# Substitutions in a Minibinder for an N-Acetyltransferase Domain

The binder covers a largely acidic surface of its target, an N-acetyltransferase domain-containing protein. On one side, strands and loops present a tyrosine, a leucine and a histidine among several carboxylates. On the other, a helical segment and its flanking loops supply more negative charge. The binder is a helical protein of 80 residues that meets this surface mainly with its second and third helices.

Target sequence: MNQLKDQIKHGTWAELKDDAMFIREQVFIGEQSIAPADEWDEQDPISLHFVIYQEGQAIATARLLNDNSVGRVAVLKAYRGQGLGQLIMQSIIEKAQQEKRTELHLSAQVHALEFYRALGFEQQGEVYLDCNIPHIDMNLTL

Starting binder sequence: SERLARYLERNKIENFRRHVARKRARVLRTKARLAEAEAAGEDSEEAAENFERAARYLFESIASIPDLRPFLPPLKRELL

Modelled complex:
């Protein structure tokens, strides 16, 4: 991937909401059938958001909460398979280290377990259901 | 709910405690929105569906961990 195609920005909800919402609407609401009332929450205005751009178009997003939770990780369907999930997660880890955060944690769908392990996350606790989908909590010490 | 949160803290299940807290907050928010719509005389069908779905997801998450099932009856009484 060349540097013009992998431009990553992070910022506030006010700065990035249109781009983050565009991606999350397609991936979570459209593709995964999440009800809009379940997708949007009060954490967005107080979270640090990340967006990857390719040729000026927003194509991937994630958020980092004040409690060190990572979530809402999404890559537009047409752009999957290019390492963008890894790229955005590495950007989050780097930013968290710059902010002197001591850990990151997330609730991973079980099918993504090995993806997060490759980034250094370790599972914690047991498998549980979230919206009828198996999940496992994972932590990364920084 | 406070009993569940304290149990999770004592047993160092902090990630799931945060998950439960977020889902409980959504149940309370959707319950409040439903009450607001009913008080205003508005069509409350969507608000009721949002509340019922939020509650279902919270209870399903907790029920999926057998050791936590004893906390469900008092939690349901609190939230429903």
């Amino acid at each position: 991937m060349n540097q013009l195609k992998d431009q990553i920005k992070h910022g506030t909800w006010a700065e990035l909401k249109d781009d983050a919402m565009f991606i999350r609407e397609q991936v979570f609401i459209g593709e995964q059938s999440i009800a809009p009332a379940d997708e949007w929450d009060e954490q967005d205005p107080i979270s640090l958001h990340f967006v990857i751009y390719q040729e000026g178009q927003a194509i991937a997003t994630a958020r980092l909460l004040n409690d060190n939770s990572v979530g809402r990780v999404a890559v537009l369907k047409a752009y999957r398979g290019q390492g963008l999930g890894q790229l955005i997660m590495q950007s989050i880890i780097e930013k968290a280290q710059q902010e002197k955060r001591t850990e990151l944690h997330l609730s991973a769908q079980v099918h993504a377990l090995e993806f997060y392990r490759a980034l250094g996350f370790e599972q914690q606790g047991e498998v549980y259901l979230d919206c009828n989908i198996p999940h496992i909590d994972m932590n990364l010490t920084l | 709910s406070e009993r569940l949160a304290r149990y999770l803290e004592r047993n160092k299940i902090e990630n799931f405690r945060r998950h439960v807290a977020r889902k409980r907050a959504r149940v309370l928010r959707t319950k409040a929105r439903l009450a607001e719509a009913e008080a205003a005389g508005e069509d409350s069908e969507e608000a009721a569906e949002n509340f019922e779905r939020a509650a279902r997801y919270l209870f399903e998450s907790i029920a999926s961990i057998p050791d936590l099932r004893p906390f469900l009856p008092p939690l349901k009484r609190e939230l429903l």

All structures and binding effects described here are computed predictions, not laboratory measurements. Each mutant is made from, and compared with, the best design so far, called the baseline. Substitutions are always in the binder.

## The contact faces of helices 2 and 3

Arg53→Asn + Ser64→Leu, both in helix 3, greatly reduces predicted binding. In the baseline, Arg53 forms a salt bridge with target Asp38, while Ser64 lies against target Tyr128 and Leu129 and hydrogen-bonds to the Leu129 backbone. Asparagine lacks the charge and leucine the hydroxyl. Either loss could matter, but the mutant cannot be placed reliably on the target.

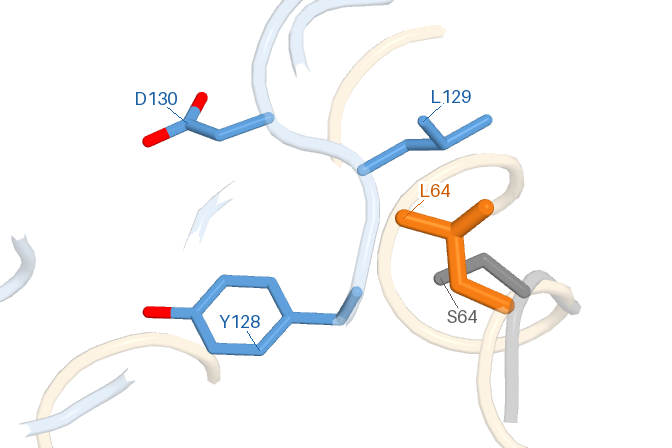
Ser64→Leu is overlaid on the baseline pose near target Tyr128, Leu129 and Asp130, with the old side chain gray, the new one orange and target residues blue. The close-ups each come from a single predicted structure, whose polar contacts are dashed; the text goes by what most predictions agree on, which may be fewer bonds.

With Phe16→His, the modelled interaction gets much weaker. This helix 2 phenylalanine rests against target Tyr128. No dependable pose emerges for the mutant, but a smaller, more polar ring is plausibly a poor partner for the tyrosine.

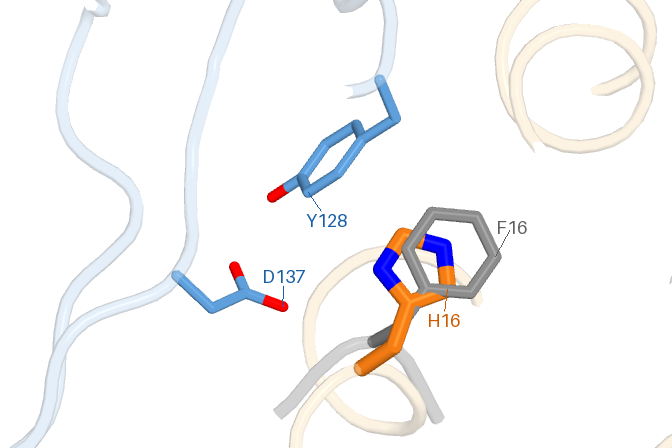
Phe16→His is superimposed on the baseline pose beside target Tyr128 and Asp137.

Arg26→Tyr, farther along helix 2, is expected to hurt badly. Although near the like-charged target Arg72, the binder's arginine hydrogen-bonds to the backbone of target Ala37 and Asp38. A rigid ring may fit poorly where a flexible chain lay, although the mutant's placement is uncertain.

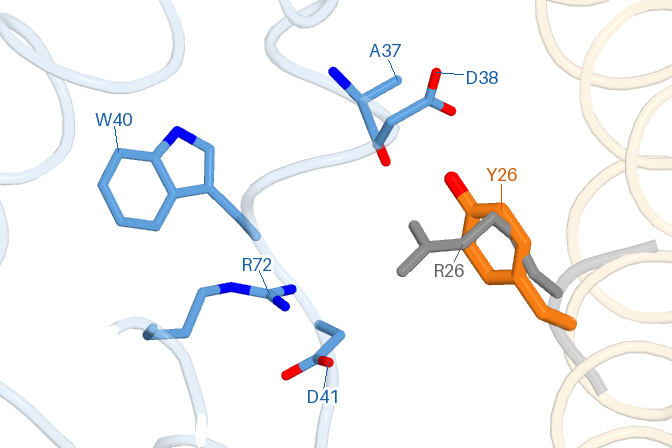
Arg26→Tyr is laid onto the baseline pose near target Ala37, Asp38 and Arg72.

Predicted binding is reduced by Arg18→Asn + His19→Asn. In the baseline's helix 2, Arg18 hydrogen-bonds to target His105, and His19 contacts target Tyr128 and Asp130. The smaller asparagines may fall short of these partners, but the mutant has no well-defined pose, and neither substitution can be singled out.

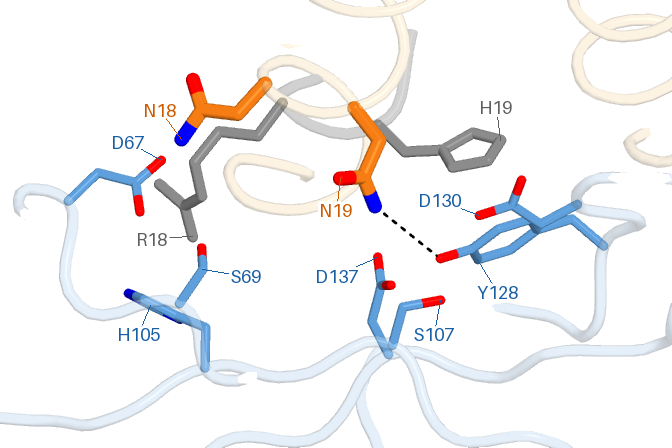
Arg18→Asn + His19→Asn is shown with target Asp67, His105, Tyr128 and Asp130.

Phe16→His + Arg18→Leu makes the modelled interaction far weaker, again leaving the binder's position unresolved. Leucine cannot reproduce the arginine's hydrogen bond to target His105. However, replacing the phenylalanine beside target Tyr128 with histidine is very damaging alone, so this mutant says little about the leucine.

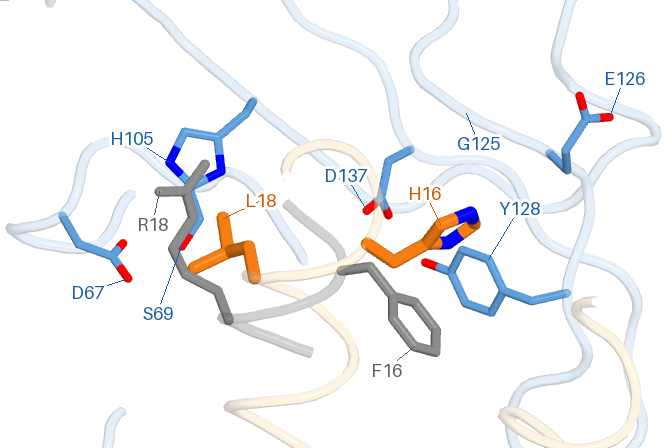
Phe16→His + Arg18→Leu appears with target Asp67, His105, Tyr128 and Asp137.

## Around target Asp38, Glu42 and Cys131

Arg29→Leu leaves predicted binding essentially unchanged. A salt bridge from helix 2 to target Glu42 gives way to a glancing contact, and binder Arg26 and Asn15 also lose some contacts. The bridge may contribute little, as is common for ion pairs that compete with water.

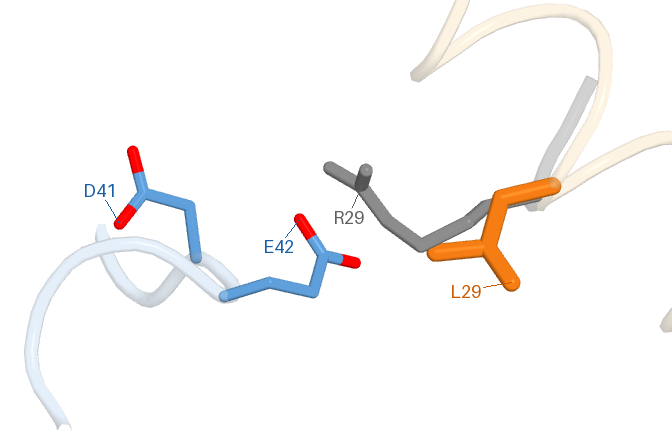
Arg29→Leu is drawn beside target Asp41 and Glu42.

Arg26→Gln + Arg29→Phe is also predicted to be about neutral. Gln26 keeps the hydrogen bond to the backbone of target Ala37 but not that to Asp38, and Phe29 only grazes target Glu42. Position 26 thus appears able to do without its charge, suggesting that tyrosine's difficulty there is one of shape or hydrogen bonding.

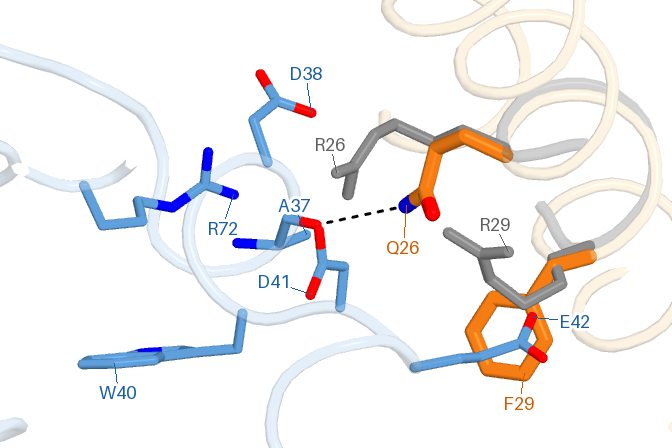
Arg26→Gln + Arg29→Phe is shown with target Ala37, Asp38, Glu42 and Arg72.

The modelled interaction holds steady with Tyr57→His in helix 3. Either ring lies against target Cys131, so the contact is conserved. The starting design is still the baseline.

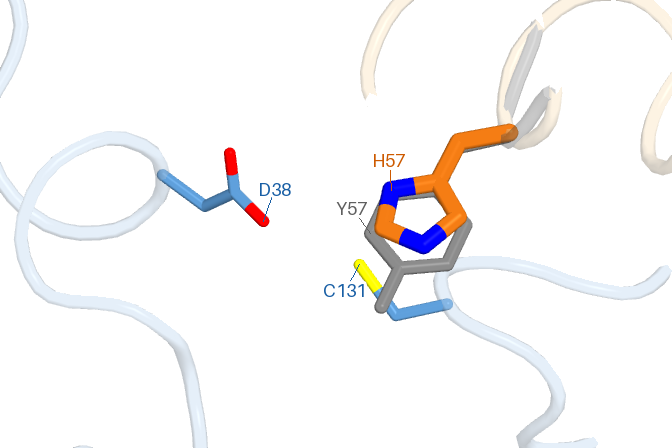
Tyr57→His appears with target Asp38 and Cys131.

Thr30→Arg + Tyr57→Arg improves predicted binding and becomes the baseline. Thr30 in helix 2 has no stable partner, whereas Arg30 forms a salt bridge with target Asp38 and a hydrogen bond to the Ala37 backbone. Arg57 retains the contact with target Cys131 and adds a salt bridge to Asp130. Binder Glu60 also engages target Leu129 and Cys131, while binder Asn15 and Arg26 give up some contacts. Long cationic side chains probably suit these acidic sites, although the gain cannot be divided between the two.

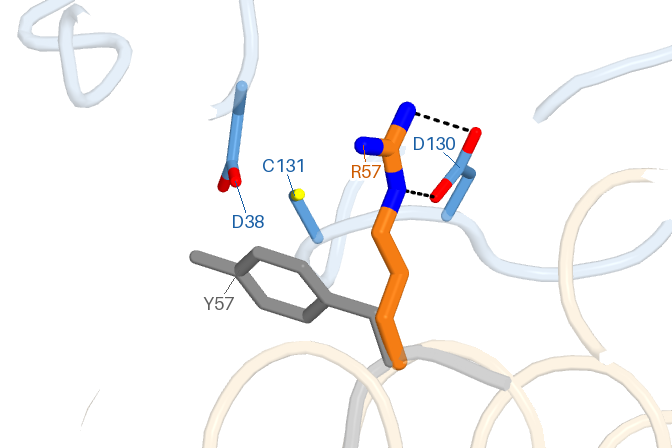
Tyr57→Arg is shown with target Asp38, Asp130 and Cys131.

## The target's strands and the binder's periphery

Ile13→Ser, in the loop before helix 2, is expected to help and is carried forward. Isoleucine makes no lasting contact, and serine only brushes target Gln124 and Asp137. Elsewhere, binder Lys12 gains a salt bridge to target Glu126, and binder Asn15 exchanges a hydrogen bond to target Asn139 for one to His105. The benefit may be indirect, with a small polar residue letting the loop settle differently.

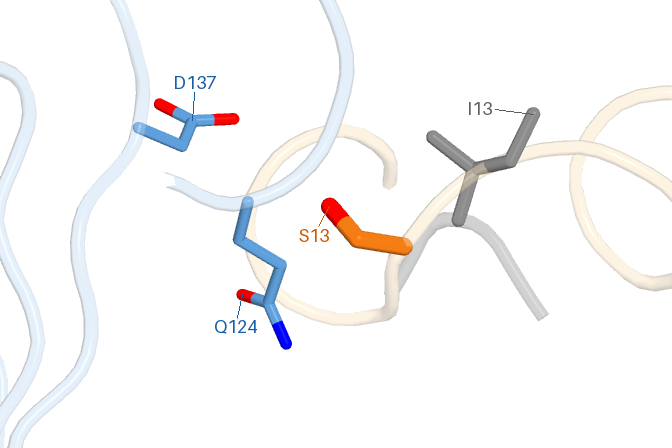
Ile13→Ser is drawn near target Gln124 and Asp137.

The modelled interaction gets stronger with Ser61→Met, which joins the baseline. This helix 3 position gives up a hydrogen bond to the backbone of target Leu129 and instead lies against Tyr128. Fitting a flexible, nonpolar chain to the aromatic ring apparently outweighs both that bond and some contacts lost by binder Phe16, Arg18 and Glu60.

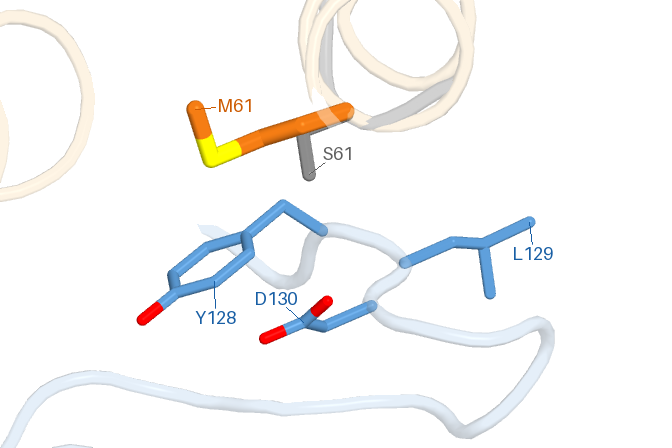
Ser61→Met appears beside target Tyr128, Leu129 and Asp130.

Glu45→Ala makes no appreciable difference to predicted binding and is not retained. Neither side chain at this helix 3 position makes steady contact with the target, consistent with a site outside the interface.

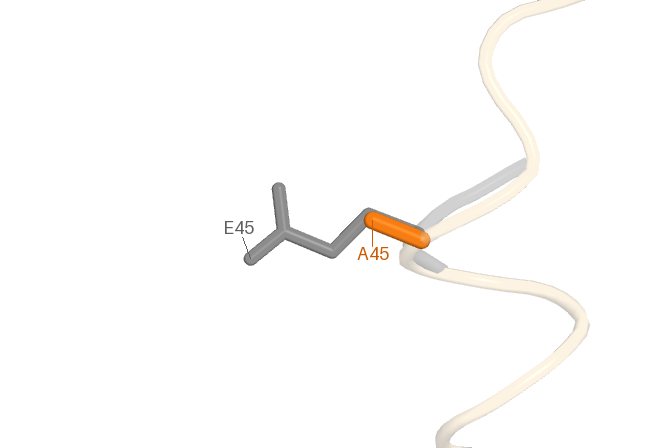
Glu45→Ala is shown with no target residue near enough to draw.

## Helix 2 opposite target His105, Tyr128 and Asp137

Asn15→His + Arg30→Thr sharply reduces predicted binding. Asn15 hydrogen-bonds to target His105 and Gln124, whereas histidine contacts target His105 and Asp137 without such bonds. Restoring Thr30 removes the links from that position to target Ala37 and Asp38. Binder Arg26 regains its bond to Ala37, but binder Arg18 loses its bond to His105. The result fits a useful role for Arg30, though His15 may share the blame.

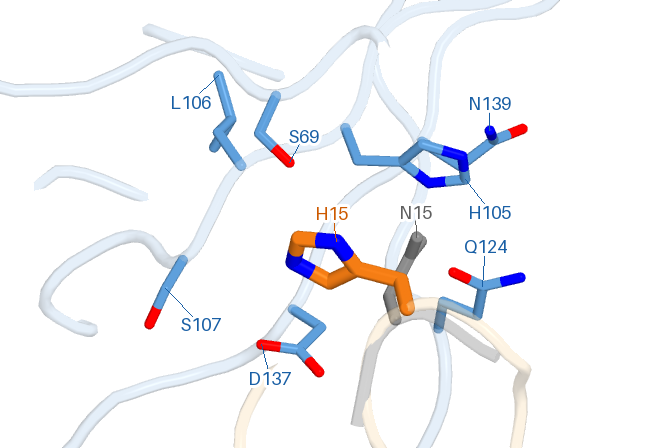
Asn15→His is drawn among target His105, Gln124, Asp137 and Asn139.

Asn15→Leu + Phe16→Met strengthens the modelled interaction, and both substitutions are kept. Leu15 replaces the asparagine's hydrogen bonds with packing against target His105 and Asp137, while Met16 takes over the contact with target Tyr128. The hydrogen bonds at position 15 therefore seem dispensable in this setting. A better nonpolar fit may explain the gain, but it could come from either position or both.

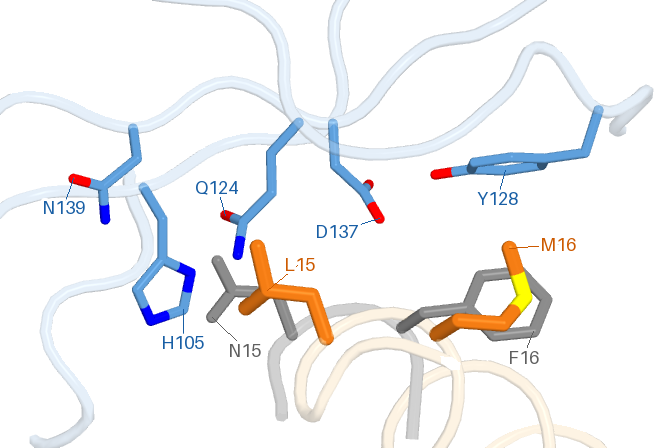
Asn15→Leu + Phe16→Met is shown with target His105, Gln124, Tyr128 and Asp137.

Predicted binding falls steeply with Met16→Lys. Lysine still lies against target Tyr128, and its backbone hydrogen-bonds to target Asp137, but the salt bridge from binder Lys12 to target Glu126 disappears. Together with the earlier histidine mutant, this suggests that position 16 needs a nonpolar side chain. Even on an acidic target, partly shielding a positive charge from water can be costly.

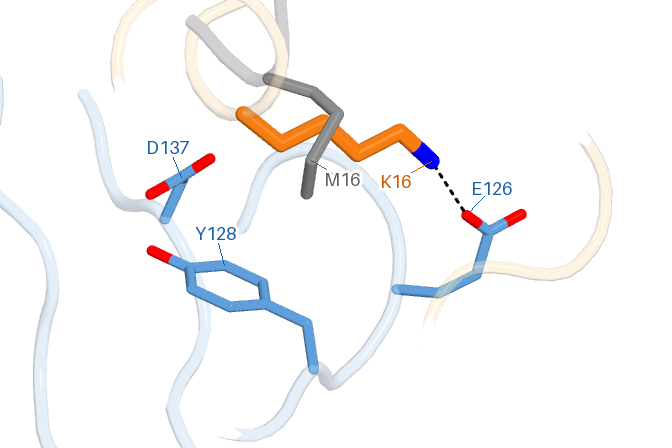
Met16→Lys appears with target Glu126, Tyr128 and Asp137.

## Helix 3 opposite target Asp38 and the Cys131 loop

Arg53→Met is expected to hurt severely. Methionine preserves the packing against target Ala35 and Asp38 but cannot form the salt bridge to Asp38. The bridges from binder Arg30 to target Asp38 and from binder Arg57 to target Asp130 vanish too. Because the packing survives, the charged group is the likely essential feature, perhaps supporting a wider network of ion pairs.

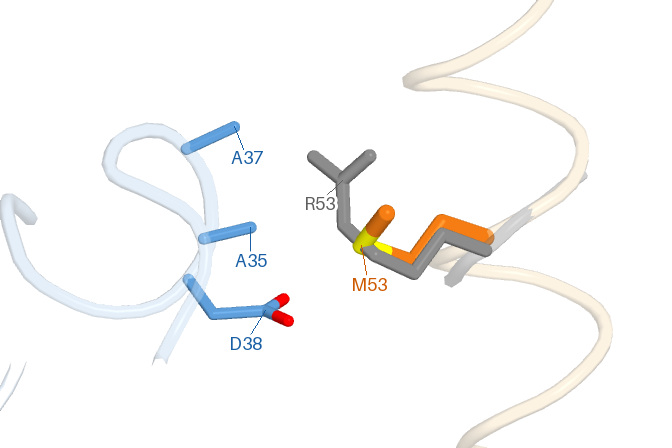
Arg53→Met is drawn beside target Ala35, Ala37 and Asp38.

With Arg18→Gln + Glu60→Trp, the modelled interaction gets weaker. Arg18 in helix 2 forms a salt bridge with target Asp67 and a hydrogen bond to His105, whereas glutamine scarcely reaches that aspartate. Glu60 contacts target Leu129 and Cys131 and hydrogen-bonds to the backbone of Cys131 and Asn132; tryptophan merely rests on Asn132. Removing a negative charge near target Asp130 apparently does not repay the combined losses.

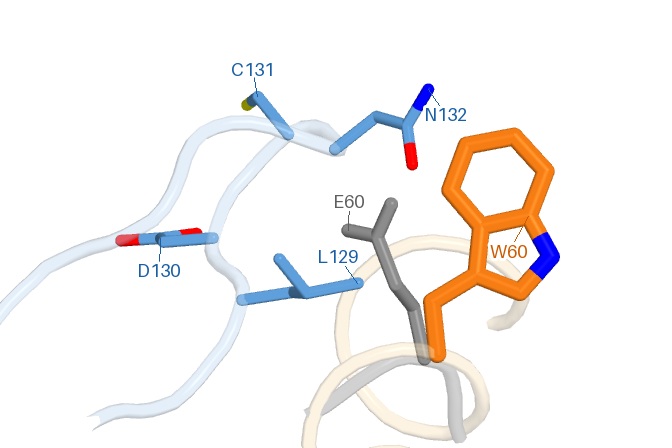
Glu60→Trp is shown with target Leu129, Asp130, Cys131 and Asn132.

## The interface as a whole

The best design carries Ile13→Ser + Asn15→Leu + Phe16→Met + Thr30→Arg + Tyr57→Arg + Ser61→Met. Its predicted binding is greatly improved over that of the starting design, and its interface is modelled with confidence.

Final binder sequence: SERLARYLERNKSELMRRHVARKRARVLRRKARLAEAEAAGEDSEEAAENFERAARRLFEMIASIPDLRPFLPPLKRELL

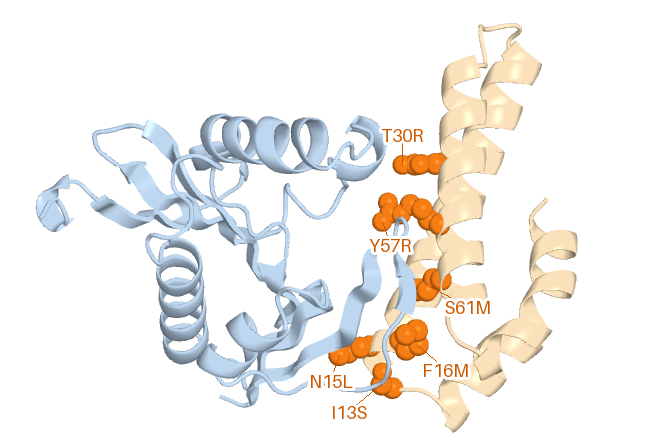
The final complex shows the target in pale blue and the binder in pale orange, with side chains that differ from the start as orange spheres.

The predictions favor a binder that surrounds target Tyr128 with mostly nonpolar side chains. Binder Met16, Met61 and Ile65 do this together with His19, while Leu15 covers neighboring target His105 and Asp137. They also favor arginines at binder positions 30, 53 and 57, directed at target Asp38 and Asp130, with the clearest individual evidence for Arg53. A small polar residue suits loop position 13. Binder Arg18, His19, Glu60 and Ser64 make polar contacts that seem worth preserving, although each is tested only in a double mutant. Positions 29 and 45 appear more permissive.

The choices to avoid, according to the models, are a polar or charged residue at position 16, a neutral one at 53 and tyrosine at 26. Positive charge is expected to help where it reaches the target's Asp38 and Asp130, while the surface around Tyr128 is better served by nonpolar packing.